Scientist: A tyrosine on one strand stands out at this site, with two binder helices lying beside it. The target is a Cupin 2 conserved barrel domain-containing protein, possibly just one domain of it.

Target sequence: MKKYSLQKMTRGWFIGDFSPACLKTKAAEAGVKLYKKGDYEEAHFHKVATEVTAIISGKAKVNGRRYGAGDILVIEPGECADFLALEDVRTVVIKIPGAPNDKFIKEGPGNAEHCNPHGGKRKPLPRRRL

Starting minibinder: MKTIPELAEEYAYTLRELLIANTKFKKAQAETGKYSPAKVEKVRSTYARLHDLSVAAQDRVAAGKGTEADRRAMLALMDESEALIAYM

Structure prediction before any mutation:
């Protein structure tokens, strides 16, 4: 049996095809993510992997909806999701299969508009009656 | 004047921009350390206050319970958020 420490992993990722890793594999990626209140991950999607995110503690807003401890989100390939920590949050994340460079930022119309209320469009202009 | 729904849309856009800007600011500071301690603390504390106020305001408007007080709060939060983004 070998012991590892989460704090020595890069951004909490401890299984996958990267270094450091407790188990190198292309079959999956697994990590523990620690968020501080107000931390935000911009809307993104994966082309290949299904992501499963379990919220262990805290509250978060994902695509405008609130989730808390005990909630598990399954994010399919091509599905856009952001993440806002409403308080300190801990999650476990599993991605299957493990796919390097599989994270993409999506702008514009289509399914990505759920994750970006303005769809990457121009900032609404303030208007006044003259 | 813009309606409460129109202001809520504009506010949601400004909030998203603030969230993104804060993430980029924190990343730049972690990677380079280029900002003074005073600037880092001002950004942190102002962002924390605006984040809390914005979540509360957004929830009330999303429930369809927007009031004139919410209109004033959204206008003030948009102005303060834009100022903080520019300060970063």
């Amino acid at each position: 049996m070998k012991k590892y420490s989460l704090q020595k992993m890069t951004r909490g990722w401890f299984i996958g095809d990267f270094s450091p890793a407790c188990l190198k594999t292309k079959a999956a990626e697994a990590g523990v993510k620690l968020y501080k209140k107000g931390d935000y991950e911009e809307a993104h999607f994966h082309k290949v992997a299904t992501e499963v995110t379990a919220i262990i503690s805290g509250k978060a807003k994902v695509n405008g909806r609130r989730y808390g401890a005990g909630d598990i989100l399954v994010i399919e390939p091509g599905e856009c999701a952001d993440f806002l920590a409403l308080e300190d949050v801990r999650t476990v994340v599993i991605k299957i299969p493990g796919a390097p460079n599989d994270k993409f930022i999506k702008e514009g119309p289509g399914n990505a508009e759920h994750c970006n209320p303005h769809g990457g469009k121009r900032k609404p202009l303030p208007r006044r009656r003259l | 004047m813009k309606t409460i729904p129109e202001l809520a849309e504009e506010y949601a856009y400004t909030l998203r921009e603030l969230l993104i800007a804060n993430t980029k600011f924190k990343k730049a500071q972690a990677e380079t350390g280029k900002y003074s301690p005073a600037k880092v603390e001002k950004v942190r504390s102002t962002y924390a206050r605006l984040h809390d106020l914005s979540v509360a305001a957004q929830d009330r408007v999303a429930a369809g319970k927007g009031t004139e007080a919410d209109r004033r709060a959204m206008l003030a939060l948009m102005d303060e958020s834009e100022a903080l983004i520019a300060y970063m």

Colleague: That is the target's Y40, which meets the binder's helix 1, while helix 2 lies along the target's G38, L84 and L86. Every judgment of binding here comes from a computed assessment of the interface, and the structures are equally unmeasured.

Scientist: Each mutant is compared with the reference, the best design so far. What do the binder substitutions E9->Q and E10->V do in helix 1?

Colleague: They are predicted to weaken binding greatly. E9 has no lasting contact, and E10 only grazes the target's P124 and L125. The mutant has no reliable placement, which such light contacts don't explain.

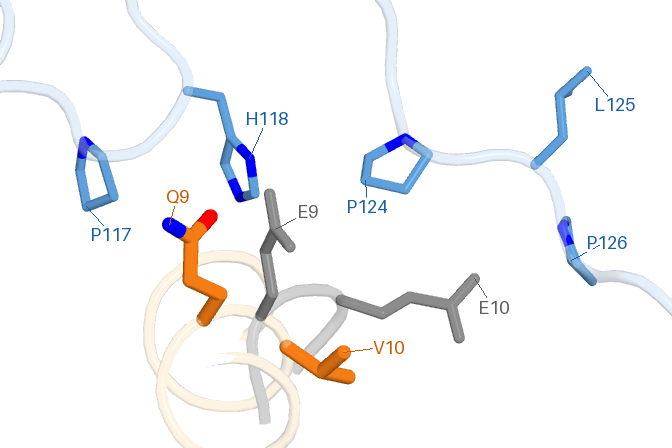
E9->Q and E10->V near the target's H118, P124 and L125, with old side chains gray, new ones orange and target residues blue. Throughout, dashed lines are the polar contacts of just the one model drawn; the text counts only contacts that most of the models share.

Scientist: And L19->F in helix 1 with V55->I in helix 2?

Colleague: This is a better predicted binder and becomes the reference. Position 19 still rests against the target's Y40 and L84, and position 55 against its L86. Larger hydrophobic side chains may fill these spaces more fully, though neither substitution can take the credit alone.

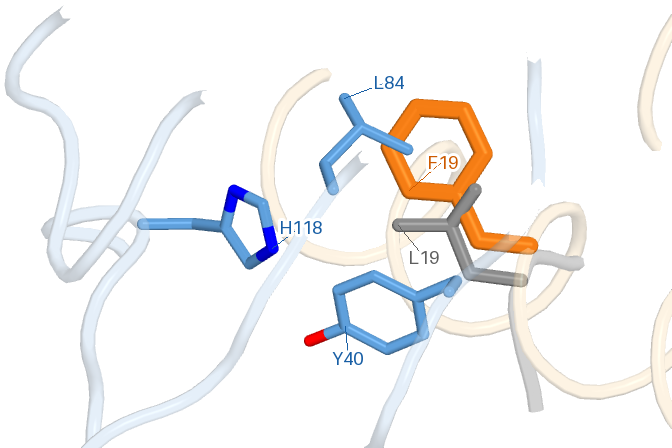
L19->F beside the target's Y40, L84 and H118.

Scientist: What about F19->Y with D79->N in helix 3?

Colleague: The pair is predicted to be tolerated, with no real gain, so the reference stays. Y19 keeps the ring contacts with the target's Y40 and L84, while neutral N79 loses a salt bridge to its R127. The binder shifts, and its Y13, R16 and M78 slip off P124, H118 and R127, respectively.

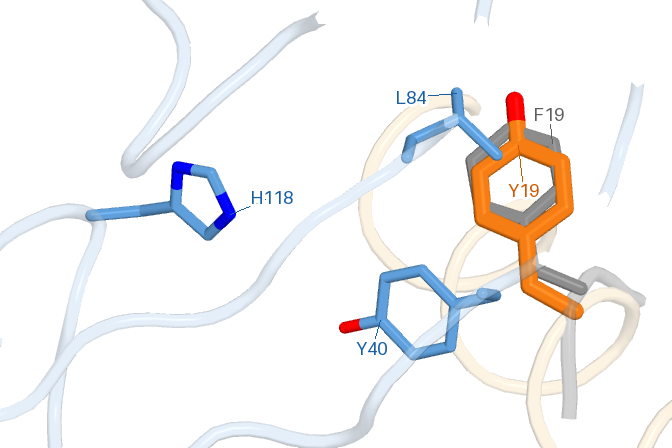
F19->Y beside the target's Y40, L84 and H118.

Scientist: How does M78->E in helix 3 fare?

Colleague: It is predicted to be severely damaging. M78 lies against the target's R127, and with glutamate the docking becomes uncertain. Despite that nearby positive charge, methionine's nonpolar surface may be more useful here.

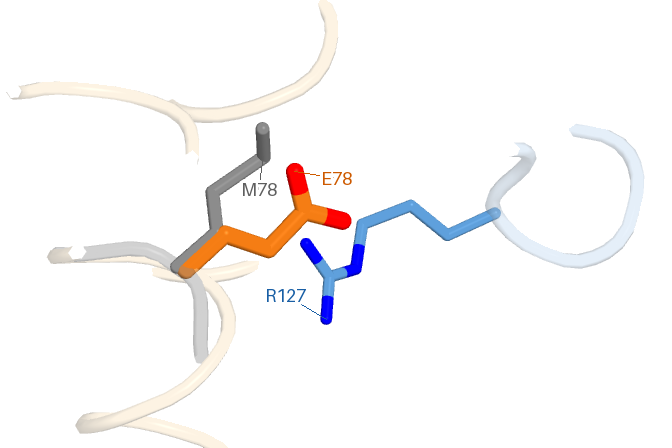
M78->E near the target's R127.

Scientist: What happens with D52->Y in helix 2?

Colleague: Predicted binding diminishes sharply. The binder's D52 forms a salt bridge with the target's K37. Tyrosine is bulky and uncharged, which plausibly explains why no dependable complex emerges.

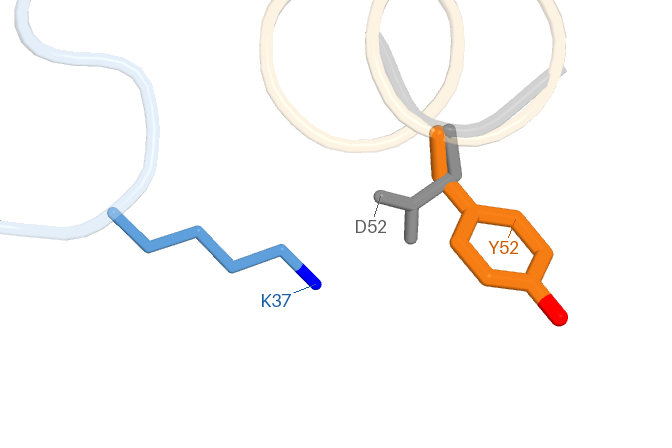
D52->Y near the target's K37.

Scientist: And A12->L in helix 1?

Colleague: That is a far poorer predicted binder. A12 just brushes the target's H118, and the leucine mutant finds no convincing position. There may be room for only a small side chain beside this loop.

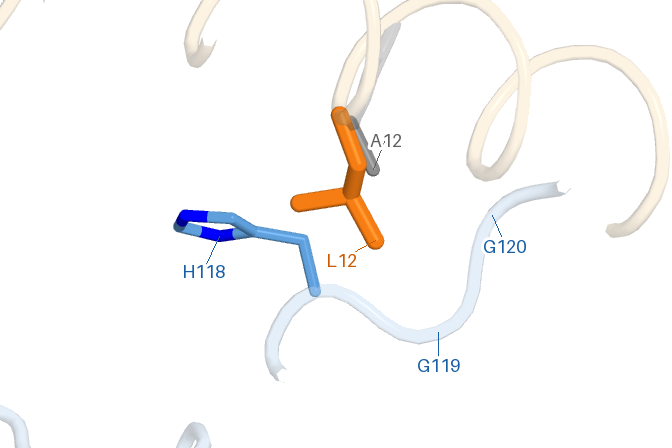
A12->L beside the target's H118, G119 and G120.

Scientist: Take K2->Q, in the opening loop, with D59->E in helix 2.

Colleague: Together they are predicted to weaken binding drastically. K2 has no regular partner, whereas D59 forms salt bridges with the target's K61 and R66. Glutamate keeps the charge but reaches farther, perhaps spoiling the geometry. The new placement is uncertain, however, and K2->Q could contribute.

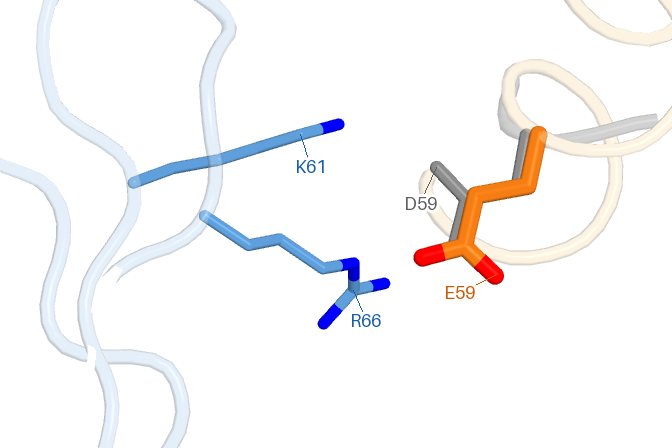
D59->E near the target's K61 and R66.

Scientist: What does R16->Q do in helix 1?

Colleague: It is predicted to diminish binding heavily. The binder's R16 leans on the target's Y40 and H118 and forms a salt bridge with its E107. Glutamine lacks both the reach and the charge, a likely reason the complex is no longer well defined.

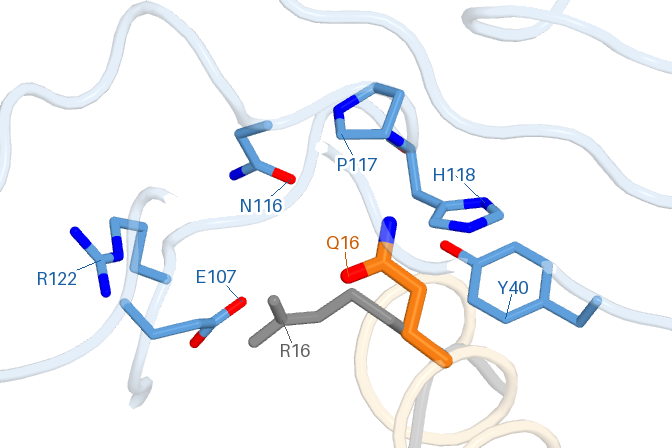
R16->Q among the target's Y40, E107, H118 and R122.

Scientist: Suppose A12->E comes with D59->H.

Colleague: The combination is predicted to be very damaging. It replaces the small alanine by the target's H118 and removes the acid paired with its K61 and R66. Crowding or the lost charge could each account for the unsettled docking.

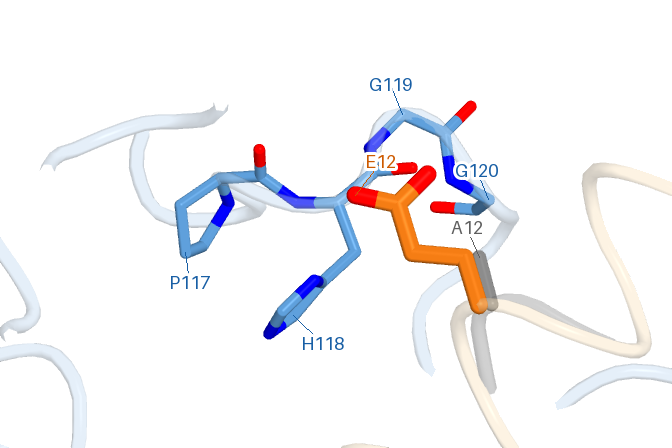
A12->E beside the target's P117, H118, G119 and G120.

Scientist: How about Y13->A in helix 1 with I55->Y?

Colleague: Binding is predicted to weaken substantially. The binder's Y13 covers the target's R122, K123 and P124, and I55 meets its L86. One substitution removes a broad ring and the other adds one where it may not fit. Without a trustworthy complex, their effects can't be separated.

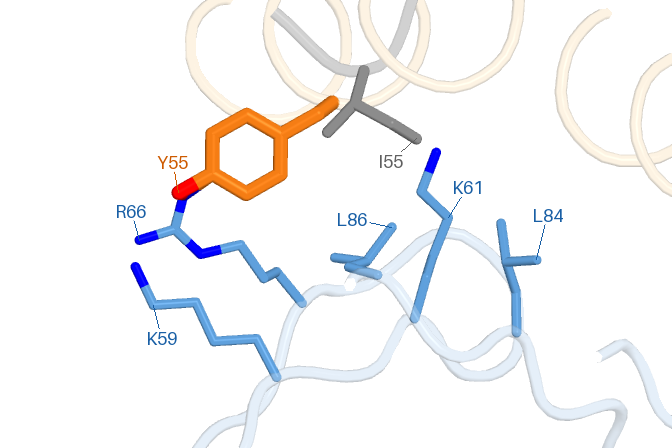
I55->Y near the target's K61, R66, L84 and L86.

Scientist: And K2->R with R16->T?

Colleague: This mutant is a much poorer predicted binder, with no clear binding position. K2 makes no persistent contact, while short, neutral threonine is unlikely to replace arginine against the target's Y40, H118 and E107. That agrees with R16->Q, although K2->R isn't tested alone.

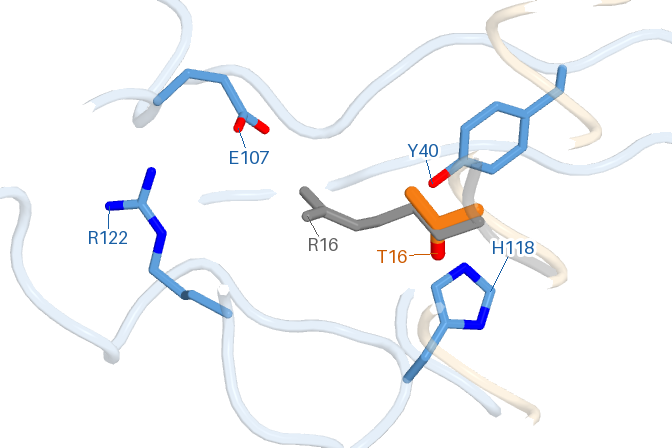
R16->T among the target's Y40, E107, H118 and R122.

Scientist: What comes of I55->N?

Colleague: A large predicted weakening of binding. Isoleucine gives the target's L86 a hydrophobic partner, and polar asparagine leaves the docking in doubt. With the tyrosine mutant in mind, I infer a preference for a medium-sized aliphatic side chain.

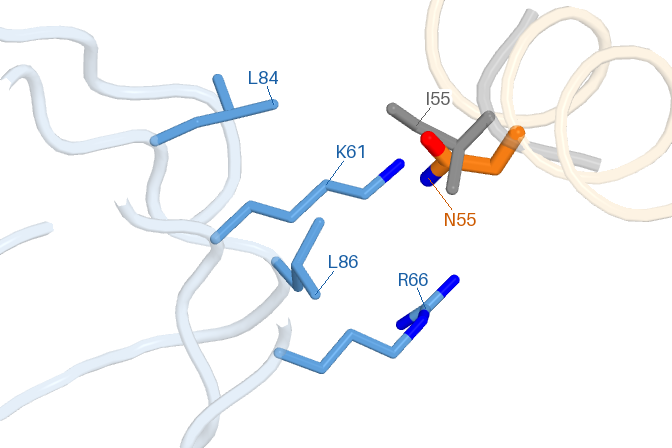
I55->N near the target's K61, R66, L84 and L86.

Scientist: What about E9->M?

Colleague: It is predicted to be highly damaging. In the current reference, E9 touches the target's G120, while the mutant can't be placed reliably. Both mutants that remove this acid fare badly, so its charge may matter, but the contact doesn't show why.

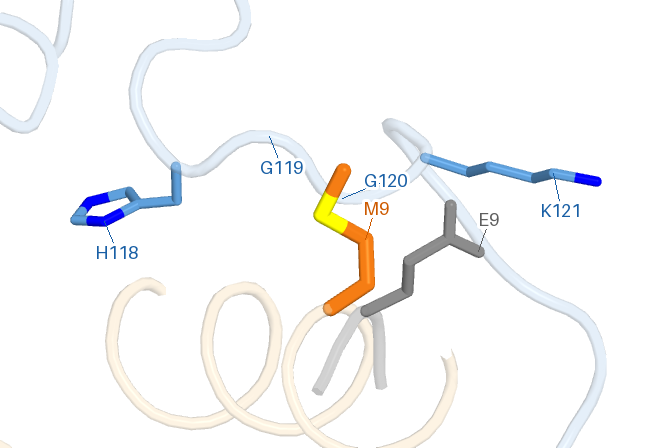
E9->M near the target's H118, G119, G120 and K121.

Scientist: And F19->L together with D52->Y?

Colleague: They are predicted to diminish binding greatly, leaving no credible complex. Leucine restores the starting side chain beside the target's Y40 and L84, and tyrosine removes the acid facing its K37. D52->Y has a similar effect alone, so this says little about position 19.

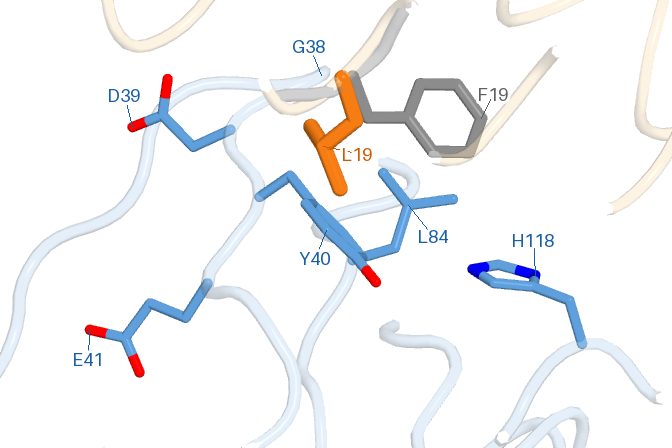
F19->L beside the target's G38, Y40 and L84.

Scientist: How does E82->L in helix 3 compare?

Colleague: It makes a far poorer predicted binder. In this reference, E82 forms a salt bridge with the target's R127. Leucine cannot, and the arrangement becomes uncertain, perhaps because of the missing charge.

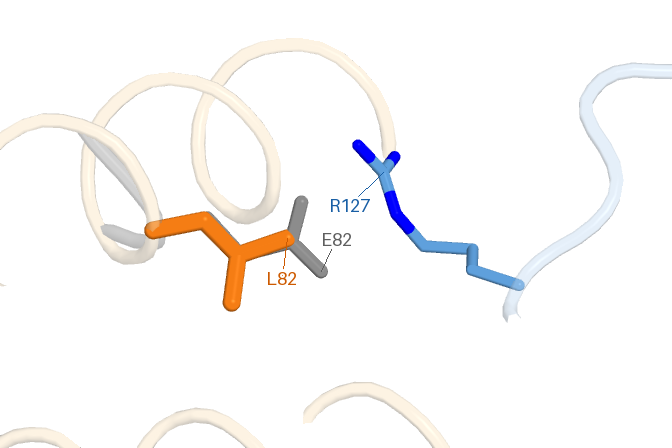
E82->L near the target's R127.

Scientist: What does H51->F do in helix 2?

Colleague: It is predicted to boost binding greatly, and this mutant becomes the reference. Phenylalanine touches the same target residues as histidine: K37, G38, L84 and L86. A fully nonpolar ring probably suits the leucines and the lysine's hydrocarbon stem better. The gain comes even though the binder's R16 loses contact with H118.

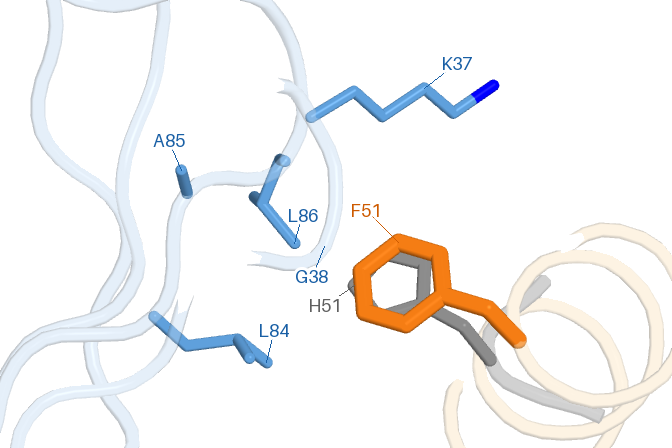
H51->F among the target's K37, G38, L84, A85 and L86.

Scientist: And A73->E in helix 3?

Colleague: The substitution is predicted to be tolerated, with binding about unchanged, and isn't kept. Neither side chain steadily touches the target. Elsewhere, the binder's E10 gains a contact with P124, to no evident benefit.

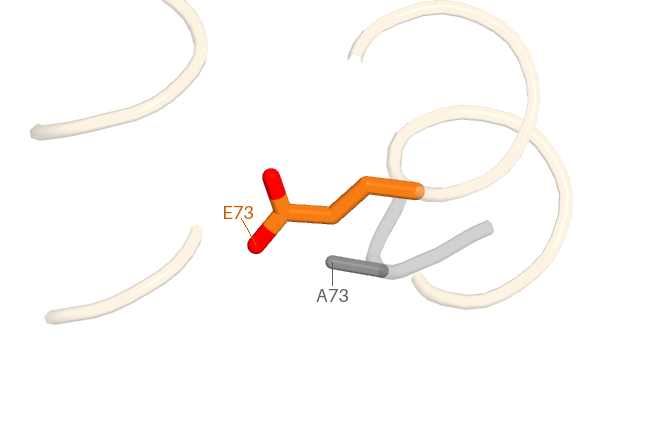
A73->E, with no target residue close enough to be drawn.

Scientist: What about A57->V in helix 2?

Colleague: It is predicted to be advantageous and joins the reference. Neither alanine nor valine has a lasting target contact, but the neighboring Q58 regains a hydrogen bond to the target's K61, also seen in the starting design. Valine may act indirectly, by adjusting how the helix sits.

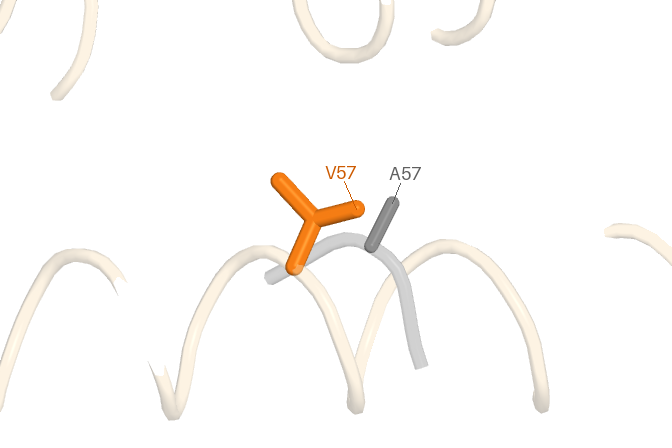
A57->V, with no target residue near enough to show.

Scientist: And E82->Q?

Colleague: Binding is predicted to weaken sharply, and the docking becomes unreliable. E82 has no steady target contact in this reference, so the contacts don't explain it. Like leucine, glutamine removes a negative charge, which may matter even without a persistent salt bridge.

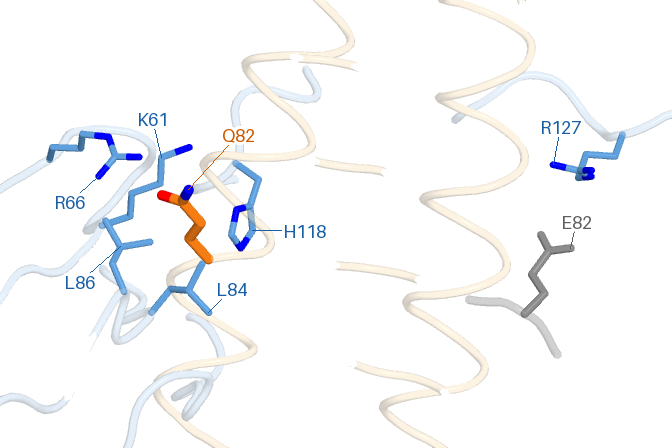
E82->Q with the target's K61, R66, H118 and R127.

Scientist: Which design comes out best overall?

Colleague: The one carrying L19->F, V55->I, H51->F and A57->V. It is a far better predicted binder than the start, with a confidently modelled interface.

Its sequence is: MKTIPELAEEYAYTLRELFIANTKFKKAQAETGKYSPAKVEKVRSTYARLFDLSIAVQDRVAAGKGTEADRRAMLALMDESEALIAYM

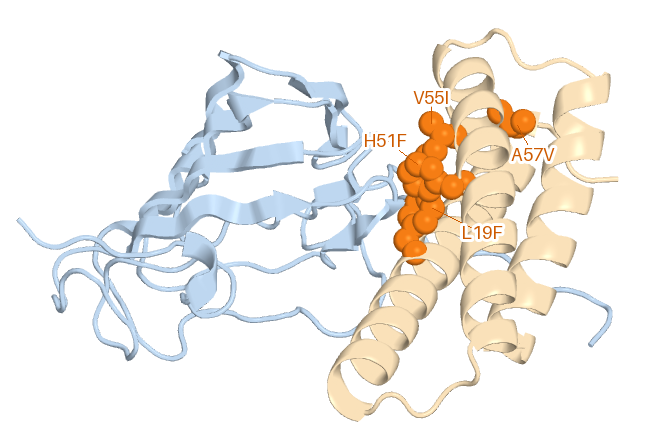
The whole final complex, with the target pale blue, the binder pale orange and side chains that differ from the start as orange spheres.

Scientist: So what does this target want from a binder?

Colleague: The predictions favor a hydrophobic center, with the binder's F51 against the target's K37, G38, L84 and L86, an aromatic ring at 19 against Y40 and L84, and I20 against Y40 and E42. They also favor isoleucine at 55, though its L86 contact isn't evident in the final model, and valine at 57.

Around that center, they favor short acids at binder positions 52 and 59, facing the target's K37, K61 and R66, and arginine at 16 by its H118. The binder's T23 and Y47 hydrogen-bond to the backbone of Y40 and G38, while its K26 pairs with D39, Q58 with K61, and Y13 rests on P124, though none of these is tested alone.

The predictions argue against enlarging the binder's A12, shortening and neutralizing R16, making position 55 polar, putting an acid at 78, or removing the acids at 9, 52 and 82, even where a side chain seems to touch very little.